# Tuning a helical minibinder against a bacterial hemerythrin-like protein

The binder covers a mostly helical surface of a bacterial hemerythrin-like domain-containing protein, together with part of the target's N-terminal loop. Leucine, methionine, valine and proline side chains lie here among polar and charged ones. The binder has 64 residues and makes its contacts through two helices and the loop between them.

Target sequence: MEIVKWRAEYATLVAEFDEEHKQIVRLINELYNGLKEEQAEEVVKDALQELVEYTHFHFDHEERLMRRFLYPGYTEQKRQHDSFRSTINDVNAMVEQGVTGMGLPLLQMLREWLVTHILEVDKKYGTFFRDKGFG

Starting binder: MNVEDMTLAELRAELARLSAIDDRNYRRWLAIFEDPNEDEETVASFRIGRRIIMLNLRIYALTR

Structure prediction before any mutation:
Amino acid sequence: MEIVKWRAEYATLVAEFDEEHKQIVRLINELYNGLKEEQAEEVVKDALQELVEYTHFHFDHEERLMRRFLYPGYTEQKRQHDSFRSTINDVNAMVEQGVTGMGLPLLQMLREWLVTHILEVDKKYGTFFRDKGFG
Amino acid sequence: MNVEDMTLAELRAELARLSAIDDRNYRRWLAIFEDPNEDEETVASFRIGRRIIMLNLRIYALTR
């Protein structure tokens, strides 16, 4: 079962980033299926941590290339990335202190935010980076 | 309404309300639909998750 289904309109047509976005989608769907199957809380927590770590890697990768090639949208992209990082870190801290029931709301937020971010923000850089020879 | 402007009682009341809506929508989805992305109400409900997160974070900050 997929809570996020990859759609052609999500593609930036920058191959590396499209593969990373697809990996994020796979990790979101894995977390969803773990929650749906009522897997042990530790298993769900590990899946969430993997998604968080990969998301940080992906944001860092995008930000490095945006800086390297002087993407005009860098400051706004980084601001949105930093806001999301802060929220995720705060949720992780709360879960580590024993707050329960956060898996489904967090998954819903991740699905909504990442799809919107990919569609409305990340796609804007696709033309820019293709003009620089990425693709 | 910003969560920073809400009292603890208001935060808890809204969290309880949204959590009940979210649970009912999720249970309905599991019973009726195989693909949540094709159900307009289910897609619209993903915003509830963000609000629930914000409410929980604010309550946690006020009560830790």
């Amino acid at each position: 079962m997929e809570i996020v289904k990859w759609r052609a309109e999500y593609a930036t047509l920058v191959a590396e980033f499209d593969e990373e976005h697809k990996q994020i989608v796979r990790l979101i769907n894995e977390l969803y299926n773990g929650l749906k199957e009522e897997q042990a809380e530790e298993v769900v927590k590990d899946a969430l941590q993997e998604l968080v770590e990969y998301t940080h890697f992906h944001f860092d990768h995008e930000e490095r290339l945006m800086r390297r090639f002087l993407y005009p949208g860098y400051t706004e992209q980084k601001r949105q990335h930093d806001s999301f990082r802060s929220t995720i870190n705060d949720v992780n801290a709360m879960v580590e202190q024993g707050v329960t029931g956060m898996g489904l709301p967090l998954l819903q937020m991740l699905r909504e935010w990442l799809v919107t971010h990919i569609l409305e923000v990340d796609k804007k850089y696709g033309t820019f980076f293709r003009d620089k020879g990425f693709g | 309404m910003n969560v920073e402007d809400m009292t603890l009682a208001e935060l808890r009341a809204e969290l309880a309300r949204l959590s009940a809506i979210d649970d009912r929508n999720y249970r309905r989805w599991l019973a009726i639909f195989e693909d949540p992305n094709e159900d307009e109400e289910t897609v619209a409900s993903f915003r509830i998750g963000r609000r629930i997160i914000m409410l929980n974070l604010r309550i946690y900050a006020l009560t830790r």

All structures and effects described here are computed, and none was measured in an experiment. Each round makes substitutions in the reference, the best binder so far, and compares the variant with it.

## Round 1: N37D

In the binder's loop, N37 hydrogen-bonds to target R111 and the backbone of target E2 and I3. N37D leaves predicted binding essentially unchanged and is not kept. The aspartate forms a salt bridge with target R111, hydrogen-bonds to target Y10 and touches target R7. It gives up the backbone bonds, so the gains and losses may cancel.

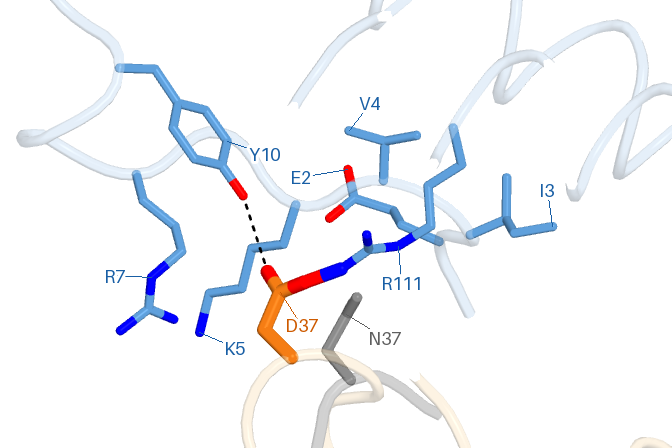
N37D near target I3, R7, Y10 and R111, with the old side chain gray, the new one orange and target residues blue. These views use one predicted model apiece and draw its polar contacts as dashes; the text goes by what most predictions agree on, which may be fewer bonds.

## Round 2: I53P

I53, in helix 2, rests against target V91, P105, L106 and M109. With I53P, predicted affinity falls sharply, and the variant is dropped. No reliable complex emerges. Proline lacks a backbone NH, so it probably distorts the helix while also withdrawing a well-placed hydrophobic side chain.

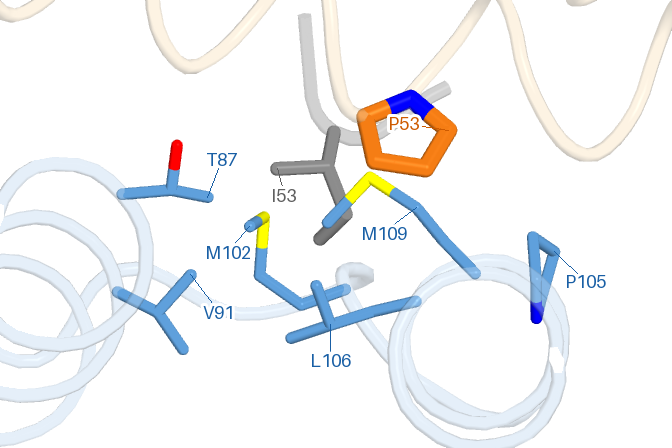
I53P beside target V91, P105, L106 and M109.

## Round 3: F46L

F46, in helix 2, lies against target I3, Q108 and R111. F46L is predicted to be tolerated, but the reference stays. Leucine retains only target Q108, and the binder repositions, bringing its F33 against target I3 and L104 while losing some polar contacts. This repacking may compensate for the missing ring.

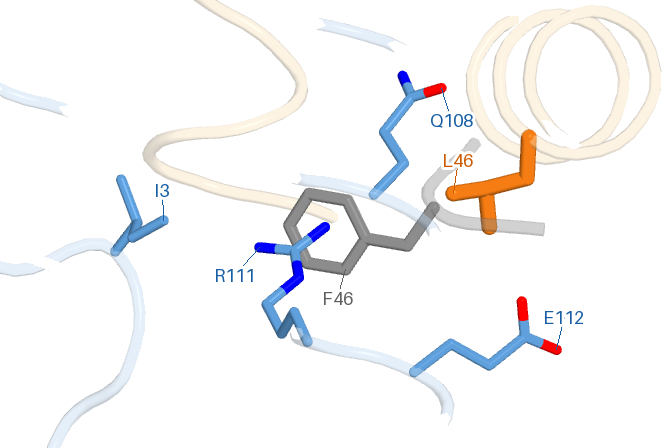
F46L with target I3, Q108 and R111.

## Round 4: G49S

G49, in helix 2, only grazes target P105, Q108 and M109. G49S is predicted to be severely damaging and is discarded. The variant has no dependable placement on the target. One possibility is that the hydroxyl enters a largely nonpolar space without a good hydrogen-bond partner.

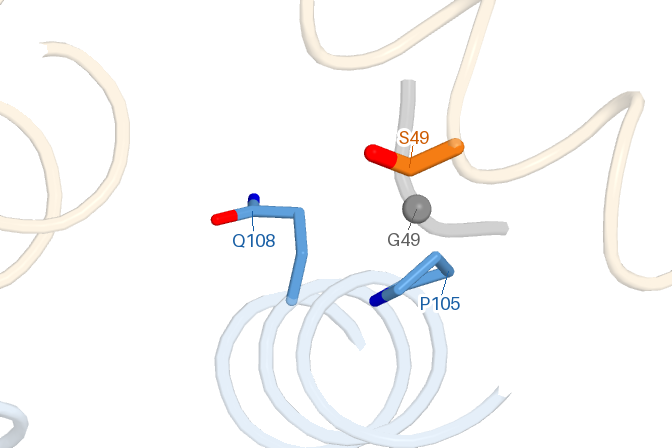
G49S next to target P105 and Q108.

## Round 5: E38D and Y60F

Binder loop residue E38 brushes target K5, while Y60, late in helix 2, leans on target M94 and Q97. Together, E38D and Y60F perform about as well as the reference in silico, and neither is kept. D38 forms a salt bridge with target R7, though the loop loses other polar contacts. F60 keeps both partners and adds target V99, suggesting that the hydroxyl is dispensable.

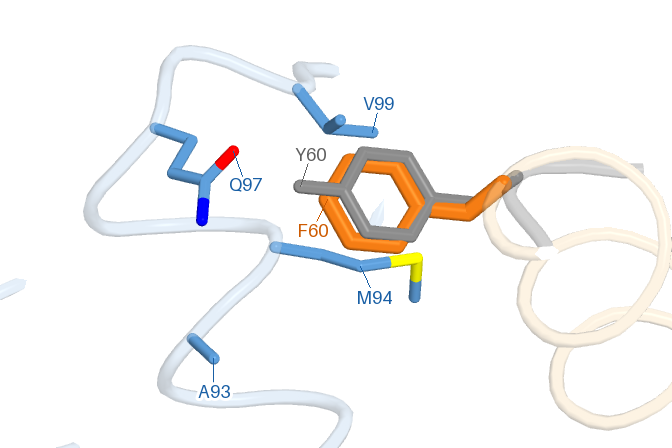
Y60F among target M94, Q97 and V99.

## Round 6: N56D and Y60V

In helix 2, N56 touches target M94 and M102, and Y60 meets target M94 and Q97. Combining N56D with Y60V is predicted to diminish binding greatly, so the reference stands. The complex cannot be modelled with confidence. A charge beside methionines could be costly, as could losing the ring, but the pair cannot separate these effects.

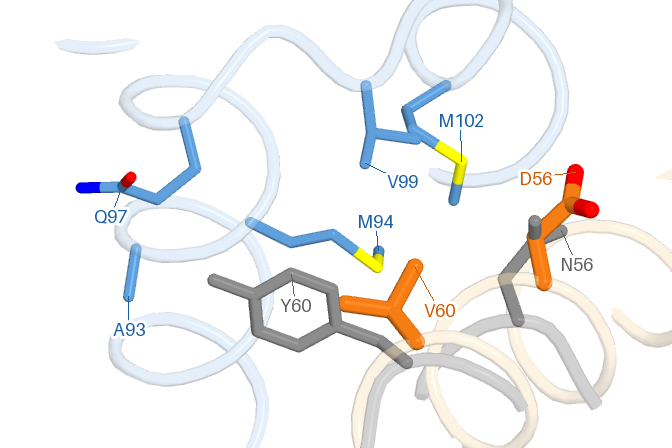
N56D and Y60V, overlaid on the reference pose, near target M94, Q97 and M102.

## Round 7: N56G

N56G removes the side chain that contacts target M94 and M102. Predicted binding is about the same, and the substitution is not adopted. Glycine hardly reaches target M94, and the binder settles differently, with its L30 against target Y32 and its F33 against target I3 and L104. These contacts may offset the losses.

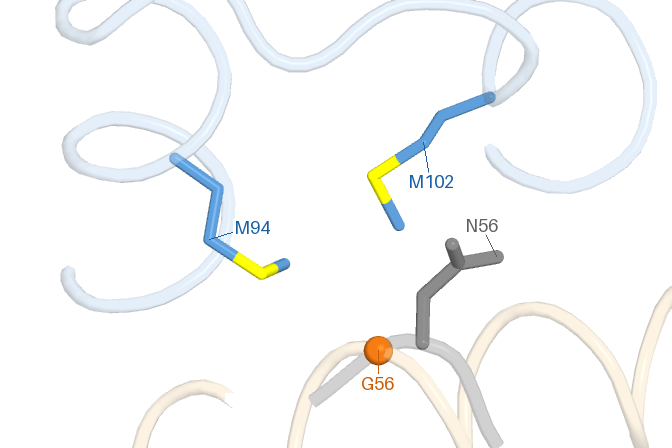
N56G beside target M94 and M102.

## Round 8: L57M and Y60N

L57, in helix 2, sits against target D90, V91 and M94, near the contact of binder Y60 with target M94 and Q97. The L57M and Y60N variant underperforms badly in silico and is set aside. Its binding mode is uncertain. Flexible methionine and small, polar asparagine might each loosen the packing around target M94.

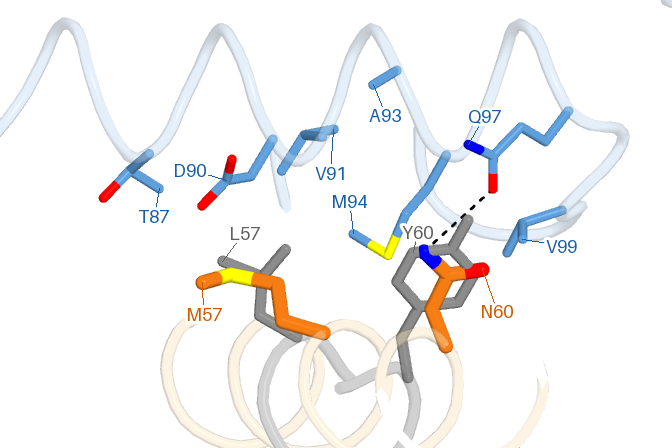
L57M and Y60N with target D90, V91, M94 and Q97.

## Round 9: E34K

E34, at the end of helix 1, makes only glancing contact with target M1. The charge reversal E34K is predicted to be tolerated, with no gain to carry forward. Lysine is just as loosely engaged, which probably explains why charge matters little here in this pose.

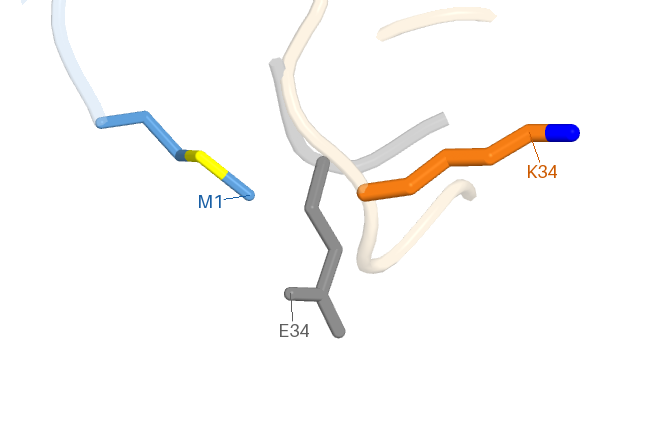
E34K near target M1.

## Round 10: D35Y and Y60R

Binder loop residue D35 forms a salt bridge with target K5, and Y60 contacts target M94 and Q97. With D35Y and Y60R, predicted binding is reduced, and both are rejected. No convincing arrangement is found. Tyrosine cannot sustain the salt bridge and arginine replaces a ring with a flexible cation, so either could be responsible.

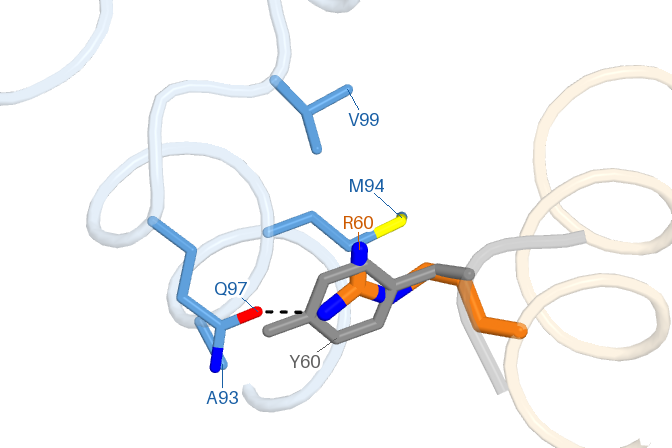
Y60R near target M94, Q97 and V99.

## Round 11: L30F and G49L

L30, in helix 1, touches target K36, while G49 skims target P105, Q108 and M109. L30F with G49L is predicted to boost binding greatly, and this variant becomes the reference.

The binder takes a new position. L49 nestles against target L104 and P105. F30 contacts target Y32, L35, K36 and L104, and its backbone hydrogen-bonds to that tyrosine. Binder F33 gains target I3, Y32 and L104, while polar links from binder D22, D35 and N37 are lost. Added nonpolar burial likely outweighs them, although this round cannot divide the credit. Since leucine fits at 49, size alone is unlikely to explain the result with serine.

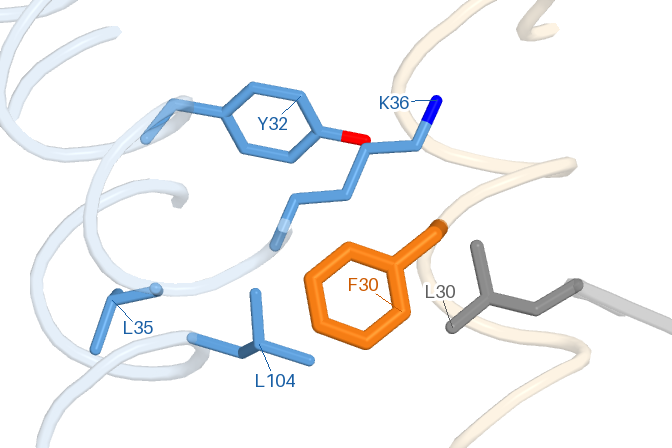
L30F with target Y32, L35, K36 and L104, with the old binder overlaid on the new pose.

## Round 12: D22Q

In the new reference, D22 of helix 1 has no consistent target partner. Predicted affinity rises with D22Q, which is carried forward. Glutamine hydrogen-bonds to the backbone of target G101 and touches target P105, and binder R27 gains a salt bridge with target E38. The longer, neutral side chain seems to suit this uncharged spot, and unlike aspartate it can donate a hydrogen bond.

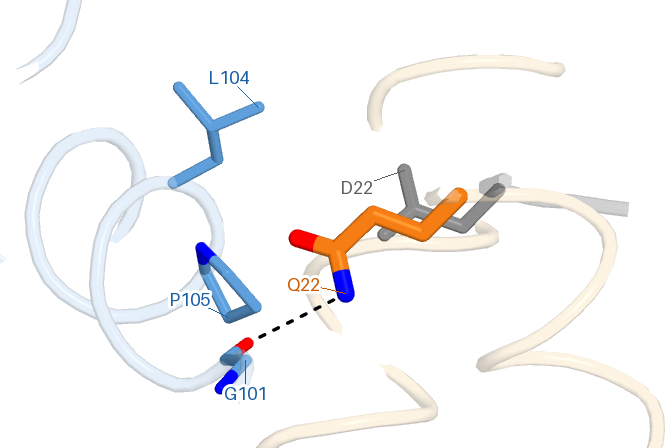
D22Q beside target G101, L104 and P105.

## Round 13: Y60F

Y60 now lies against target D90 and M94. Made alone, Y60F leaves predicted binding effectively unchanged, so tyrosine stays. Phenylalanine holds both contacts and adds target A93. Again, the ring appears sufficient without its hydroxyl.

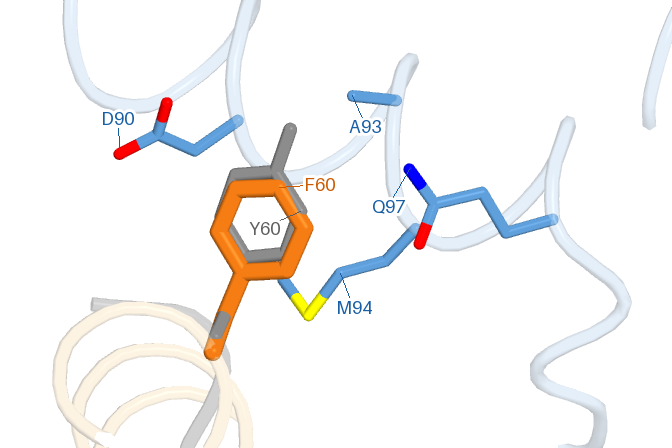
Y60F with target D90, A93 and M94.

## Round 14: F30Q and Y60L

F30 is surrounded by target Y32, L35, K36 and L104, and Y60 contacts target D90 and M94. F30Q with Y60L is predicted to be highly damaging, and neither is retained. The model gives no trustworthy complex. A polar amide may be ill-suited to the mostly hydrophobic site at 30, but the ring lost at 60 could also contribute.

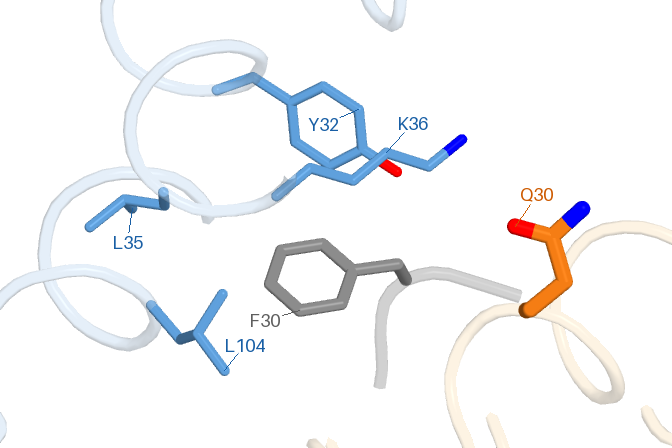
F30Q, overlaid on the reference pose, among target Y32, L35, K36 and L104.

## Round 15: W29I

W29, in helix 1, touches target L104. W29I is predicted to be tolerated and does not displace the reference. Isoleucine makes the same contact, so the full bulk of tryptophan appears unnecessary.

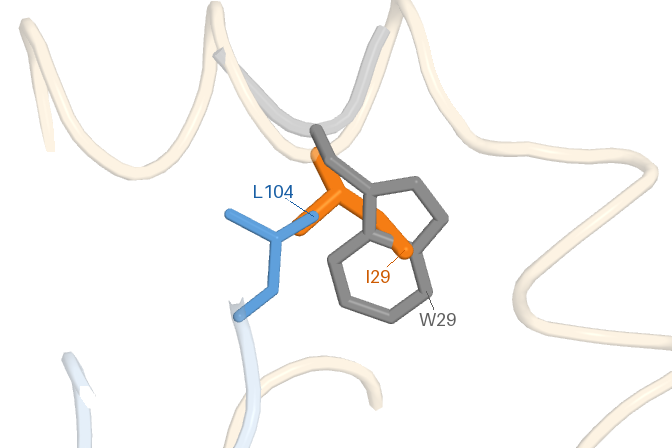
W29I next to target L104.

## Round 16: F33Y

F33, in helix 1, is enclosed by target I3, Y32, L104, L107, Q108 and R111. F33Y underperforms in silico, and phenylalanine stays. Tyrosine gains hydrogen bonds to target Q108 and the backbone of target L107 and Q108, but loses target L104. Binder W29 and I53 also lose hydrophobic contacts. Accommodating the hydroxyl seems to cost more in packing than its bonds return.

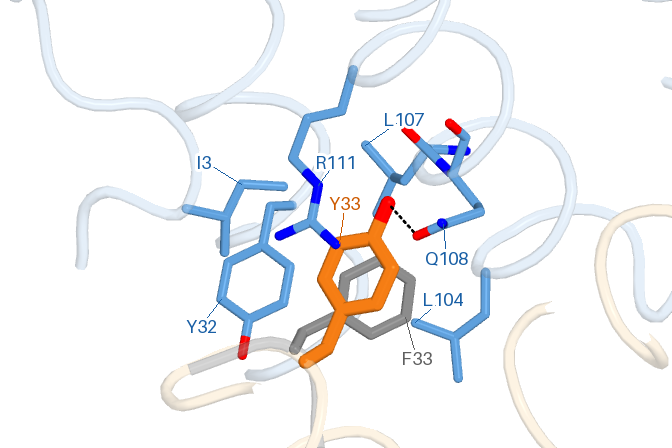
F33Y among target I3, Y32, L104, L107, Q108 and R111.

## Round 17: F30L

F30 contacts target Y32, L35, K36 and L104, and F30L restores the starting residue. The substitution is predicted to be advantageous and gives the new reference. Leucine keeps the same partners and the backbone hydrogen bond, while binder W29 leaves target L104, so the contacts do not explain the gain. The result does suggest that G49L drove the improvement in round 11, though it is never tested alone.

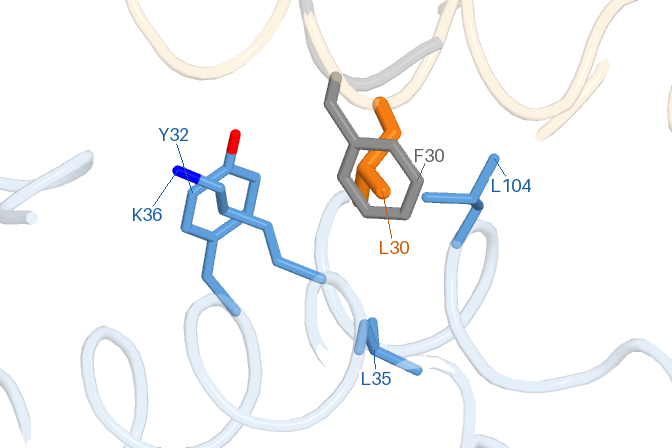
F30L with target Y32, L35, K36 and L104.

## Round 18: N56Q

N56 still sits against target M94 and M102. Lengthening it through N56Q lowers predicted affinity, so asparagine remains. Glutamine keeps target M102 but loses target M94. Because glycine was tolerated in an earlier background, a poor fit of the longer side chain is likelier than the lost contact alone.

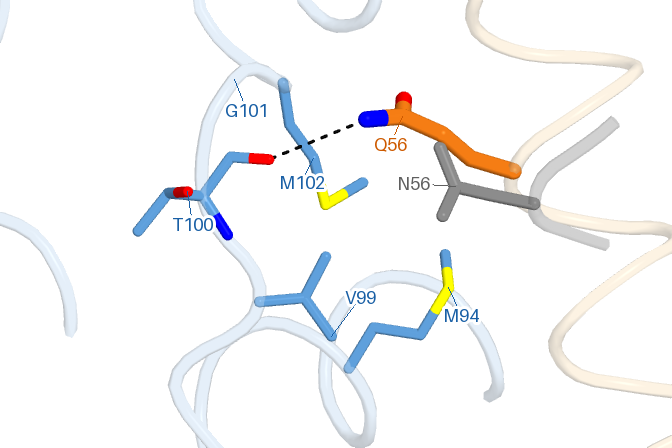
N56Q near target M94 and M102.

## Round 19: F33V

F33 occupies the site lined by target I3, Y32, L104, L107, Q108 and R111. Predicted binding is drastically reduced by F33V, which is rejected. The binder no longer adopts a well-defined position. Valine is probably too short to fill the site, and its β-branching is unfavorable in a helix.

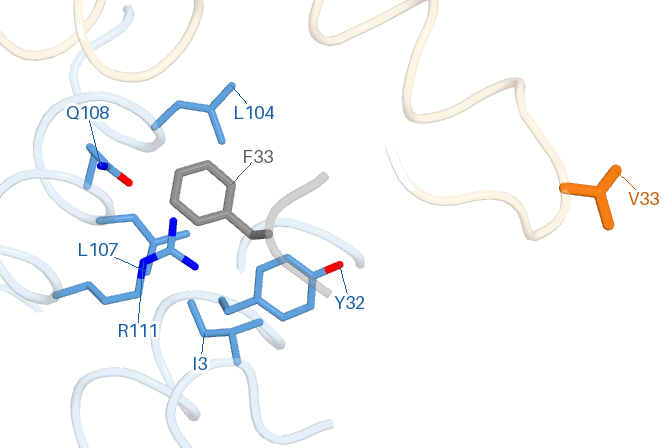
F33V, overlaid on the reference pose, with target I3, Y32, L104, L107, Q108 and R111.

## The best design and what this target wants

The best design is the round 17 variant, which differs from the start by D22Q and G49L. It far outperforms the starting binder in silico, and its interface is modelled with confidence.

Final binder: MNVEDMTLAELRAELARLSAIQDRNYRRWLAIFEDPNEDEETVASFRILRRIIMLNLRIYALTR

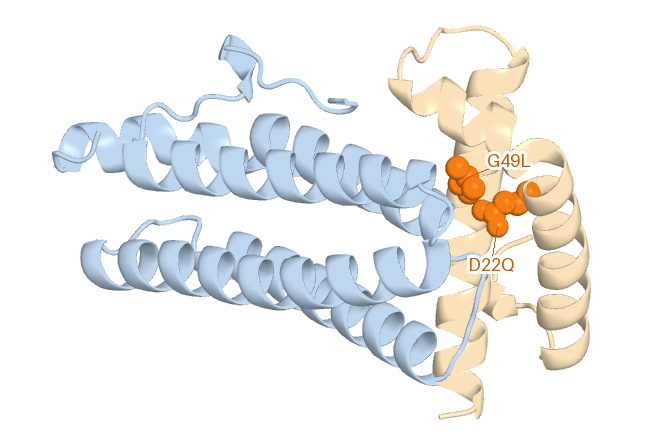
The final complex, with the target pale blue, the binder pale orange and side chains that differ from the start as orange spheres.

The predictions favor a hydrophobic core around target L104 and P105. On helix 1, binder position 33 wants phenylalanine, and position 30 does better with leucine than phenylalanine. On helix 2, they favor leucine at 49 and isoleucine at 53, the latter meeting target P105 and M109. At the edge, glutamine at 22 reaches the backbone of target G101.

Near target M94, the predictions favor a compact residue at 56 and an aromatic ring at 60. Every variant lacking that ring fares worse, though each also carries another substitution. Binder positions 29, 34, 37 and 46 accept the changes tried, without predicted benefit.

The substitutions to avoid, by these predictions, are proline at 53, serine at 49, glutamine at 56, and tyrosine or valine at 33. Extra hydrogen bonds appear worthwhile only when they leave the hydrophobic packing intact.